User: Which surface does this nanobody cover on its target, the cytotoxic translational repressor of a toxin-antitoxin stability system from Enterobacterales?

Target: MDYLEFIETTSFSKVRKELMEDDEFQELQNYLLKNHEKGDTLSHTGGCKKIRWNRQGMGKQGGVRVIYYVRLLSGRLYLLLVYPKNAKSDLTGKEKTILKSISQQFL

Starting nanobody: DVQLVESGGGLVQPGGSLRLSCAASGFDSSFLLVGWFRQAPGKEREFIGAIEWDGDFTFYAVSVKGRFTISRDNSKNTLYLQMNSLRPEDTAVYYCAAKRGWLSTGGDNFYWGQGTLVTVSS

This is the structural model for those sequences.
Amino acid sequence: MDYLEFIETTSFSKVRKELMEDDEFQELQNYLLKNHEKGDTLSHTGGCKKIRWNRQGMGKQGGVRVIYYVRLLSGRLYLLLVYPKNAKSDLTGKEKTILKSISQQFL
Amino acid sequence: DVQLVESGGGLVQPGGSLRLSCAASGFDSSFLLVGWFRQAPGKEREFIGAIEWDGDFTFYAVSVKGRFTISRDNSKNTLYLQMNSLRPEDTAVYYCAAKRGWLSTGGDNFYWGQGTLVTVSS
């Protein structure tokens, strides 16, 4: 029965269109519908989570990281950021502060 | 070449208001966020708020939410920070900043203006 409204930031939309086709993005959303609680919680972000996603047909070079925030009381999942795994190893303190400010806007 | 030039800083009494401007040039489609930080003497730069450059989404640090408003005028490539209900603890150098994506290149990928001083004192 679970239904989540998926909401993309402009920053997420711009990057994911460069990284994956619409049908693969639908698969990512279906995965998150069932598995959002399994993501790694990012400290100092107000509860943002990170998952790993392996793009189809791309082999080991196809891995991406997806940063998102779930507000179950409103039934919404906010897709905040996506990036290739080799482009970024970890979020900086300034970046985490920005994510916290974003997640706090959705309360 | 990216340039950010802040203006509008000055002396204001507690409870007062001030509007800062940031003239921006040299941007391309790789920039996603533009916003404001501030730095009080002896402290690290503190994030104030930002707006997505190509979108409508704005967001703010808790310390200023409800008092500060970010807006932009795309016809002038200018970002504004409206500061209301100012307090002595808002005294700082205010920086306009832009972030080139969320890409990691060993750093934060922030571009900074020169800063404008805001002093809140009676």

Expert: It covers a helical face of the target from Lys94 to Phe106, a patch formed by Thr10, Ser11 and Lys14, and the stretch around Ala87 and Lys88. All structures and outcomes here are computed, not measured, so real binding may differ. Each design is built on and compared with the reference, the best so far, beginning with your sequence.

User: What does the swap S104L do in CDR3?

Expert: Ser104 lies against target Lys88 and shares a backbone hydrogen bond with target Ala87. With leucine, the modelled interaction gets much weaker. No reliable binding arrangement emerges, perhaps because the larger side chain keeps the backbones apart.

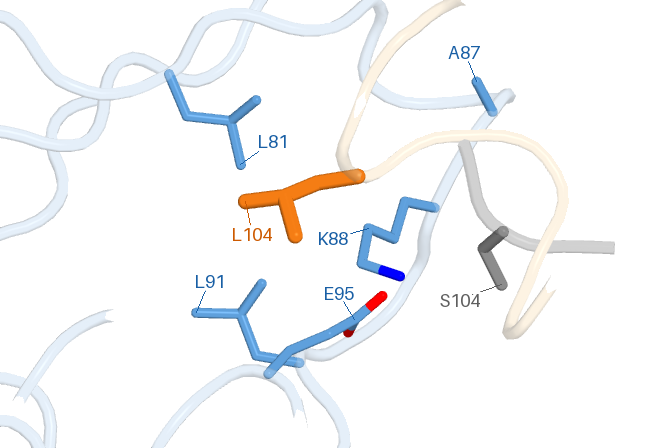
S104L is overlaid on the reference pose near target Ala87 and Lys88, with the old side chain gray, the new one orange and target residues blue. Here and below, any dashes link polar atoms that lie close in one sampled model; the discussion ignores those that don't recur across predictions.

User: What about E52V in CDR2?

Expert: Glu52 hydrogen-bonds to target Thr10 and Ser11, including their backbone. Predicted affinity decreases sharply, and the model cannot place the nanobody with confidence. Valine's short, nonpolar side chain cannot make those bonds, which is the likely cause.

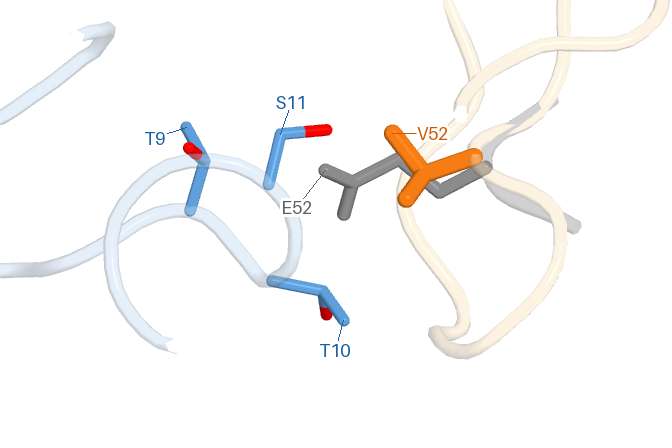
E52V is overlaid on the reference pose beside target Thr9, Thr10 and Ser11.

User: How does D108Q fare?

Expert: Asp108 in CDR3 touches target Thr92 and forms a salt bridge with target Lys94. This design is far less likely to bind, by the model, and its placement is uncertain. Glutamine is polar but neutral, so the lost charge may matter in this version of the loop.

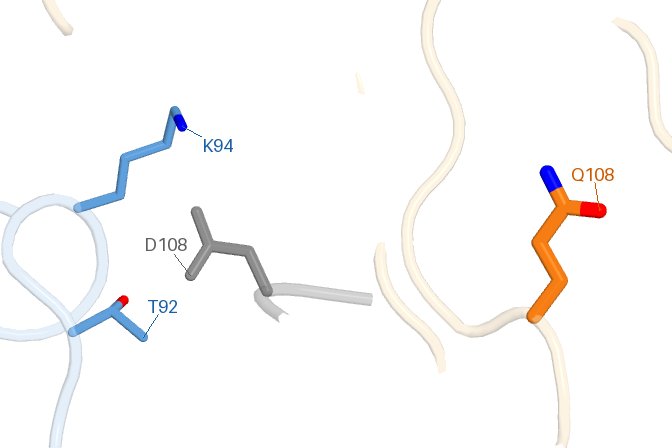
D108Q is superimposed on the reference pose near target Thr92 and Lys94.

User: And F110Y, further along CDR3?

Expert: Phe110 rests against target Lys94 and Ile98. Tyrosine is predicted to impair binding severely, leaving no dependable complex. Its added hydroxyl may be costly to bury against the hydrocarbon parts of those side chains.

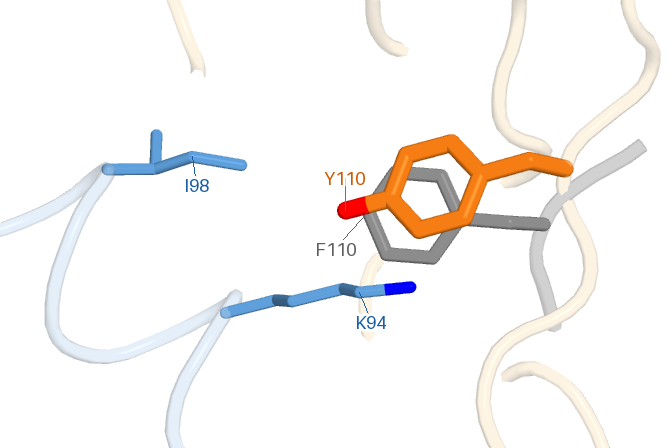
F110Y is shown with target Lys94 and Ile98.

User: What happens with S104I?

Expert: This again replaces the serine that meets target Ala87 and Lys88. Predicted affinity decreases, though less drastically than with leucine. The binding geometry is unresolved, but both swaps suggest that a bulky hydrophobic residue fits poorly here.

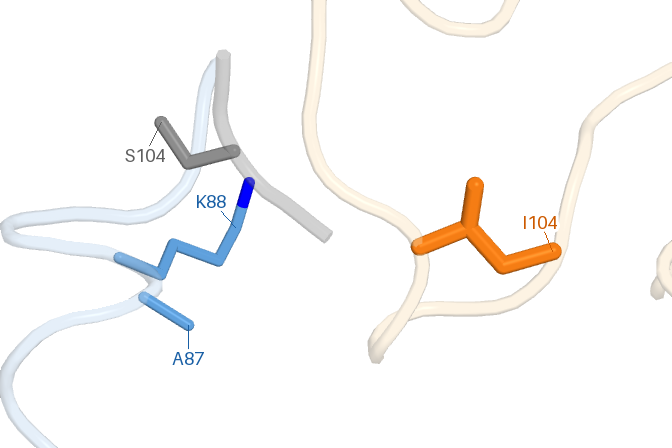
S104I is laid over the reference pose beside target Ala87 and Lys88.

User: What does G55V do?

Expert: Gly55 in CDR2 only grazes target Thr10. The valine design is inferior by the score and has no convincing placement. That faint contact explains little, although glycine may allow a turn that valine strains.

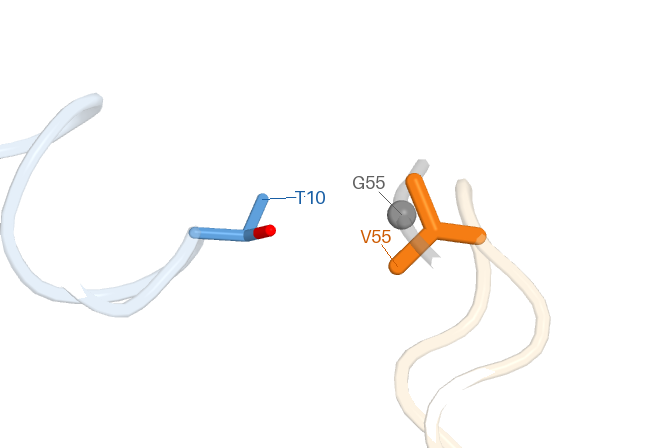
G55V appears next to target Thr10.

User: How about L32F in CDR1?

Expert: Leu32 sits against target Ser11 and Lys14. The modelled interaction gets weaker, and the nanobody's position becomes uncertain. A rigid aromatic ring may be too large for the space leucine fills.

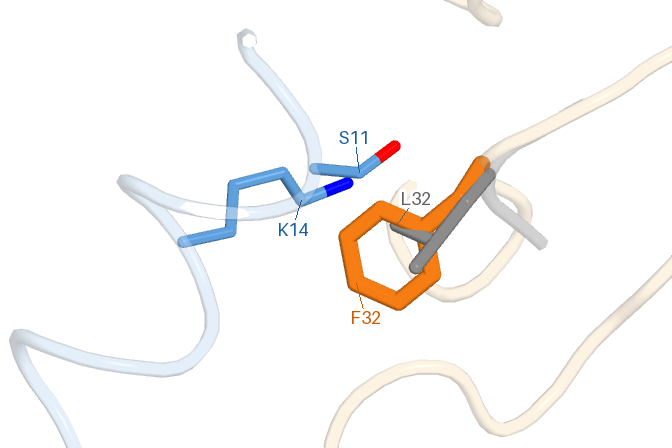
L32F is overlaid on the reference pose near target Ser11 and Lys14.

User: What happens with K99Y?

Expert: Lys99 in CDR3 lies against target Glu95 and forms a salt bridge with it. Predicted affinity increases greatly, making this design the reference. Tyr99 keeps the contact with Glu95 and hydrogen-bonds to it. Binder Trp102 now reaches target Lys88, and binder Phe110 reaches Glu95.

Meanwhile, binder Asp108 lets go of target Thr92 and Lys94, and binder Tyr60 loses its backbone hydrogen bond to target Gln105. The ring plausibly outweighs these losses by offering a firmer packing surface while still giving the carboxylate a partner.

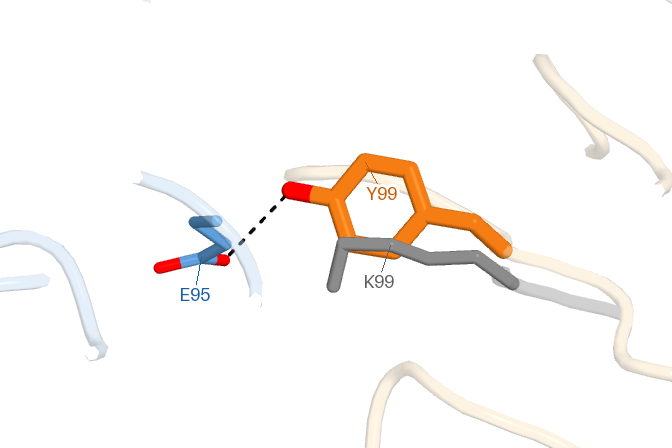
K99Y is shown with target Glu95.

User: With Tyr99 in place, what does S29R/F59Y do?

Expert: Ser29 in CDR1 makes a backbone hydrogen bond to target Lys14, while Phe59 in CDR2 spans target Ile98, Ser101, Ile102 and Gln105. The pair is predicted to impair binding and is not kept.

Arg29 preserves the backbone bond, but Tyr59 retains only Ile102. Binder Phe57 also loses target Ile102 and Gln105, and binder Leu32 loses target Lys14. Poorer packing on the helix could be responsible, as could a positive charge near Lys14; the swaps' effects cannot be separated.

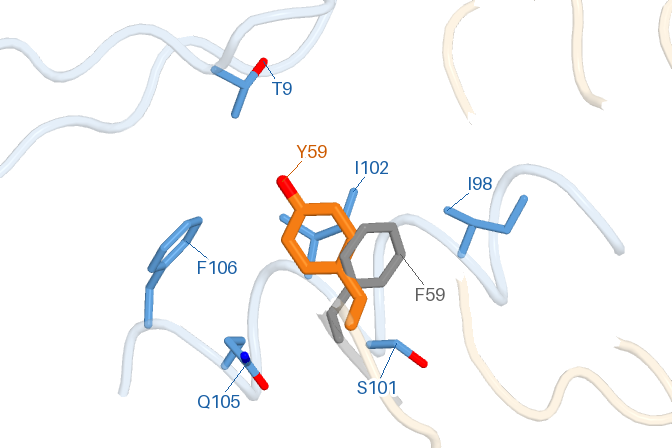
F59Y is shown among target residues including Ile98, Ser101, Ile102 and Gln105.

User: What about F31D?

Expert: In the reference, Phe31 of CDR1 hydrogen-bonds to target Lys14 through its backbone. Aspartate makes the design much less likely to bind, by the model, with no trustworthy arrangement. A backbone contact does not explain this, but a charge might disturb the loop's own packing.

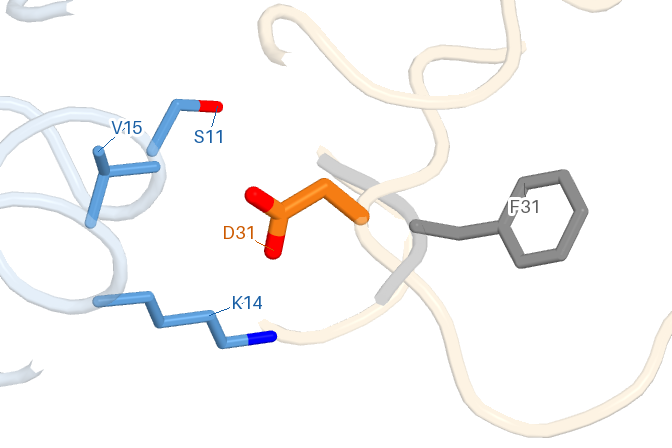
F31D appears with target Ser11, Lys14 and Val15.

User: And F31I?

Expert: This replaces the same phenylalanine, with its backbone bond to target Lys14. The modelled interaction gets stronger, and Ile31 joins Tyr99 in the reference. The backbone bond persists, while target Glu95 gains a hydrogen bond from binder Asn109 and loses contact with binder Phe110. The benefit may be indirect, with a smaller hydrophobic residue supporting CDR1 better.

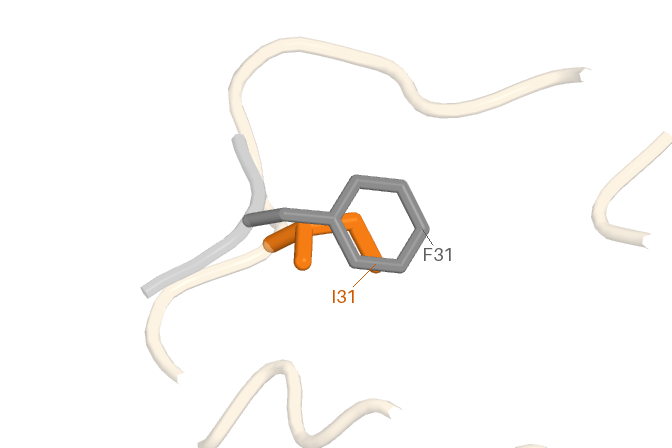
F31I is shown with no target residue near enough to draw.

User: How does W53Y/G101P fare?

Expert: Neither Trp53 in CDR2 nor Gly101 in CDR3 touches the target consistently. Together the swaps are predicted to improve binding, so both enter the reference. Tyr53 still has no lasting contact, Pro101 makes a backbone hydrogen bond to target Lys88, and binder Asn109 loses its bond to target Glu95. Proline may hold CDR3 in a suitable shape, though neither swap can be credited alone.

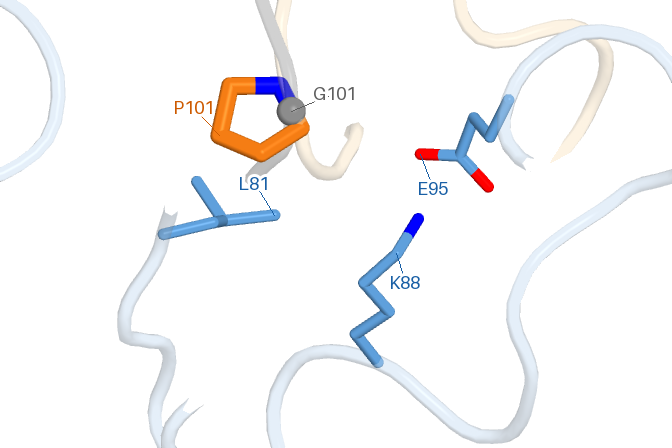
G101P is shown with target Leu81, Lys88 and Glu95.

User: What does L32V do on this reference?

Expert: Leu32 now nestles against target Ser11, Lys14 and Val15. Predicted affinity decreases with valine. Val32 touches Ser11 and makes a backbone hydrogen bond to it, but misses Lys14 and Val15, while binder Phe110 regains target Glu95. The shorter side chain probably covers too little of the patch.

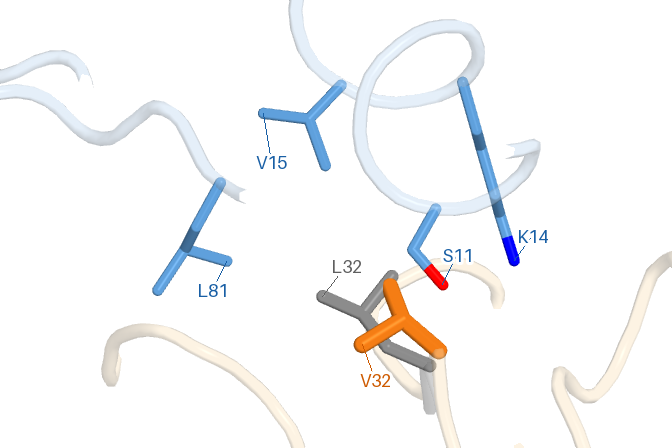
L32V appears with target Ser11, Lys14, Val15 and Leu81.

User: How about E52L?

Expert: Here Glu52 contacts target Thr9 and Thr10, and hydrogen-bonds to the Thr10 and Ser11 backbone and the Ser11 side chain. The leucine design is far inferior by the score, and the model finds no reliable fit. Leucine is closer to glutamate in size than valine is, which points to the missing hydrogen bonds as the problem.

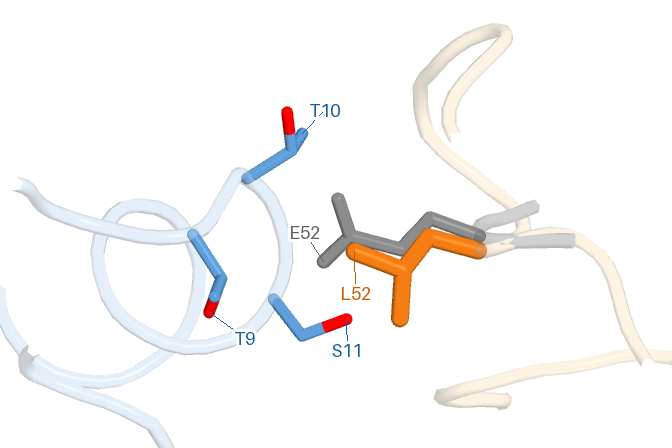
E52L is superimposed on the reference pose beside target Thr9, Thr10 and Ser11.

User: What happens with L32V/P101N?

Expert: Leu32 covers target Ser11, Lys14 and Val15, and Pro101 has its backbone bond to target Lys88. The modelled interaction gets much weaker. Val32 keeps only Ser11, while Asn101 touches Val15 and lacks the Lys88 bond. Binder Trp102 loses target Pro84 and Ala87, although binder Phe59 gains target Gln105.

Because L32V alone costs less, replacing proline appears to add harm, consistent with proline helping to position its tryptophan neighbor.

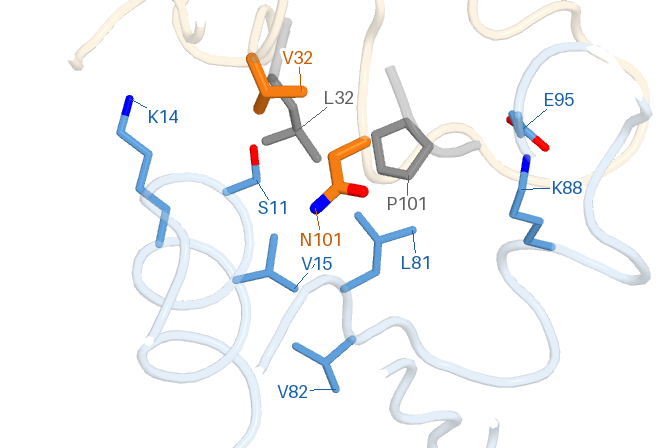
L32V/P101N is shown with target residues including Ser11, Lys14, Val15 and Lys88.

User: And E52K?

Expert: This swaps the glutamate bonded to target Thr10 and Ser11 for the opposite charge. It is predicted to impair binding greatly, and no credible complex results. Lysine cannot accept hydrogen bonds as a carboxylate does, a shortcoming it shares with valine and leucine that probably explains all three outcomes.

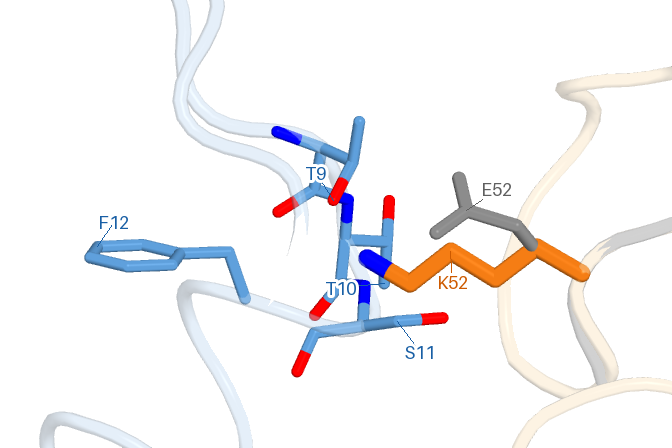
E52K is laid over the reference pose near target Thr9, Thr10, Ser11 and Phe12.

User: What does L32D do?

Expert: It replaces the leucine lying across target Ser11, Lys14 and Val15. Predicted affinity decreases steeply. Asp32 touches and hydrogen-bonds to Ser11 but forms no salt bridge with Lys14. Binder Glu52 loses target Thr9 and its bond to the Ser11 side chain, and binder Asp54 no longer packs against Lys14. A carboxylate seems to suit this partly nonpolar patch poorly and may unsettle the binder's nearby acidic residues.

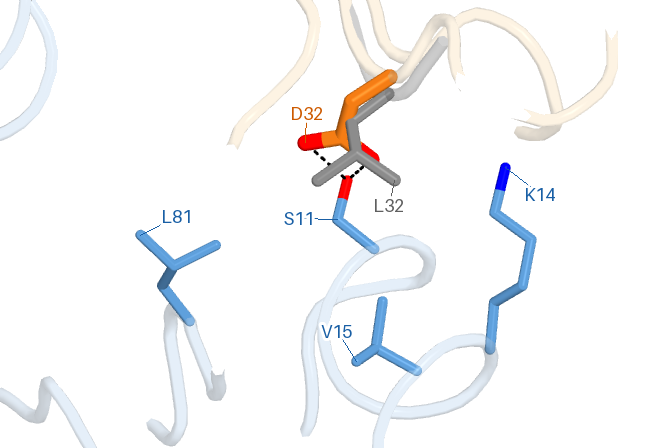
L32D is shown with target Ser11, Lys14, Val15 and Leu81.

User: How does L32T fare?

Expert: The starting point is again leucine against target Ser11, Lys14 and Val15. By the model, the threonine design is much less likely to bind. Thr32 touches target Thr10 and Ser11 and hydrogen-bonds to Ser11, but reaches neither Lys14 nor Val15. Threonine resembles valine in shape yet fares worse, suggesting that polarity adds to the cost of a short side chain.

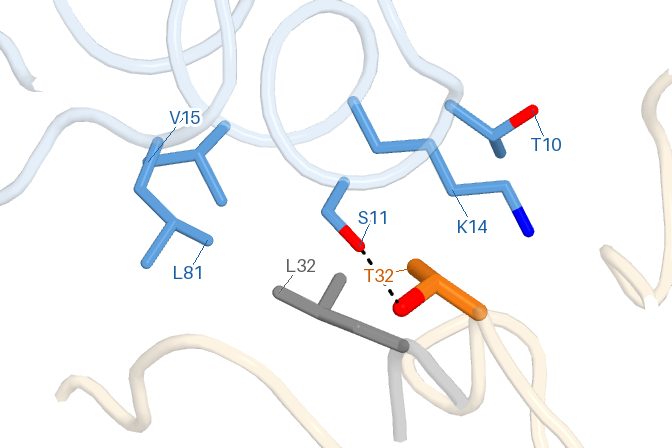
L32T appears with target Thr10, Ser11, Lys14, Val15 and Leu81.

User: Which design is best overall?

Expert: The design carrying F31I/W53Y/K99Y/G101P is far superior to the start by the score, and its interface is predicted with confidence.

Its sequence: DVQLVESGGGLVQPGGSLRLSCAASGFDSSILLVGWFRQAPGKEREFIGAIEYDGDFTFYAVSVKGRFTISRDNSKNTLYLQMNSLRPEDTAVYYCAAYRPWLSTGGDNFYWGQGTLVTVSS

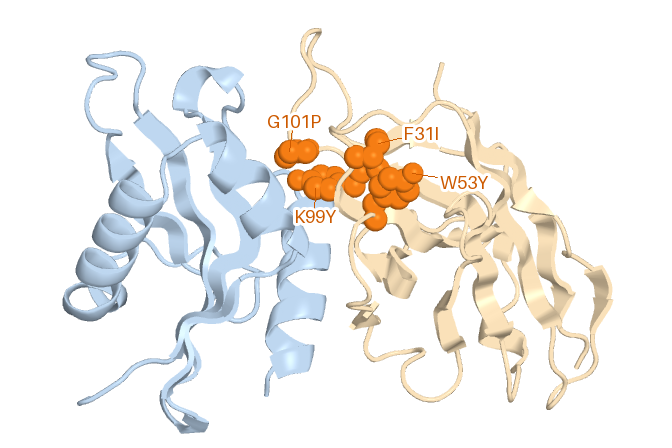
The whole final complex shows the target in pale blue and the binder in pale orange, with side chains that differ from the start as orange spheres.

User: What does this target want from a binder?

Expert: Along the target helix from Lys94 to Phe106, the predictions favor a hydrophobic, largely aromatic surface, supplied by binder Leu33, Phe37, Phe47, Phe57, Phe59, Phe110 and Trp112. Target Glu95 is better served by tyrosine than lysine at binder position 99.

At the other patch, they favor binder Glu52 as a hydrogen-bond acceptor for target Thr10 and Ser11, and binder Leu32 for reaching target Lys14 and Val15. Binder Asp54 pairs with Lys14, and isoleucine is the best residue tried at binder position 31. In CDR3, Pro101 bonds through its backbone to target Lys88, while binder Trp102 lies against target Val15, Tyr83, Pro84 and Ala87.

In the binder, the predictions argue against nonpolar or positive residues at 52, shorter, polar or aromatic ones at 32, aspartate at 31 and the S29R/F59Y pair. On the starting sequence, they also disfavor added bulk at 55 or 104, glutamine at 108 and a ring hydroxyl at 110.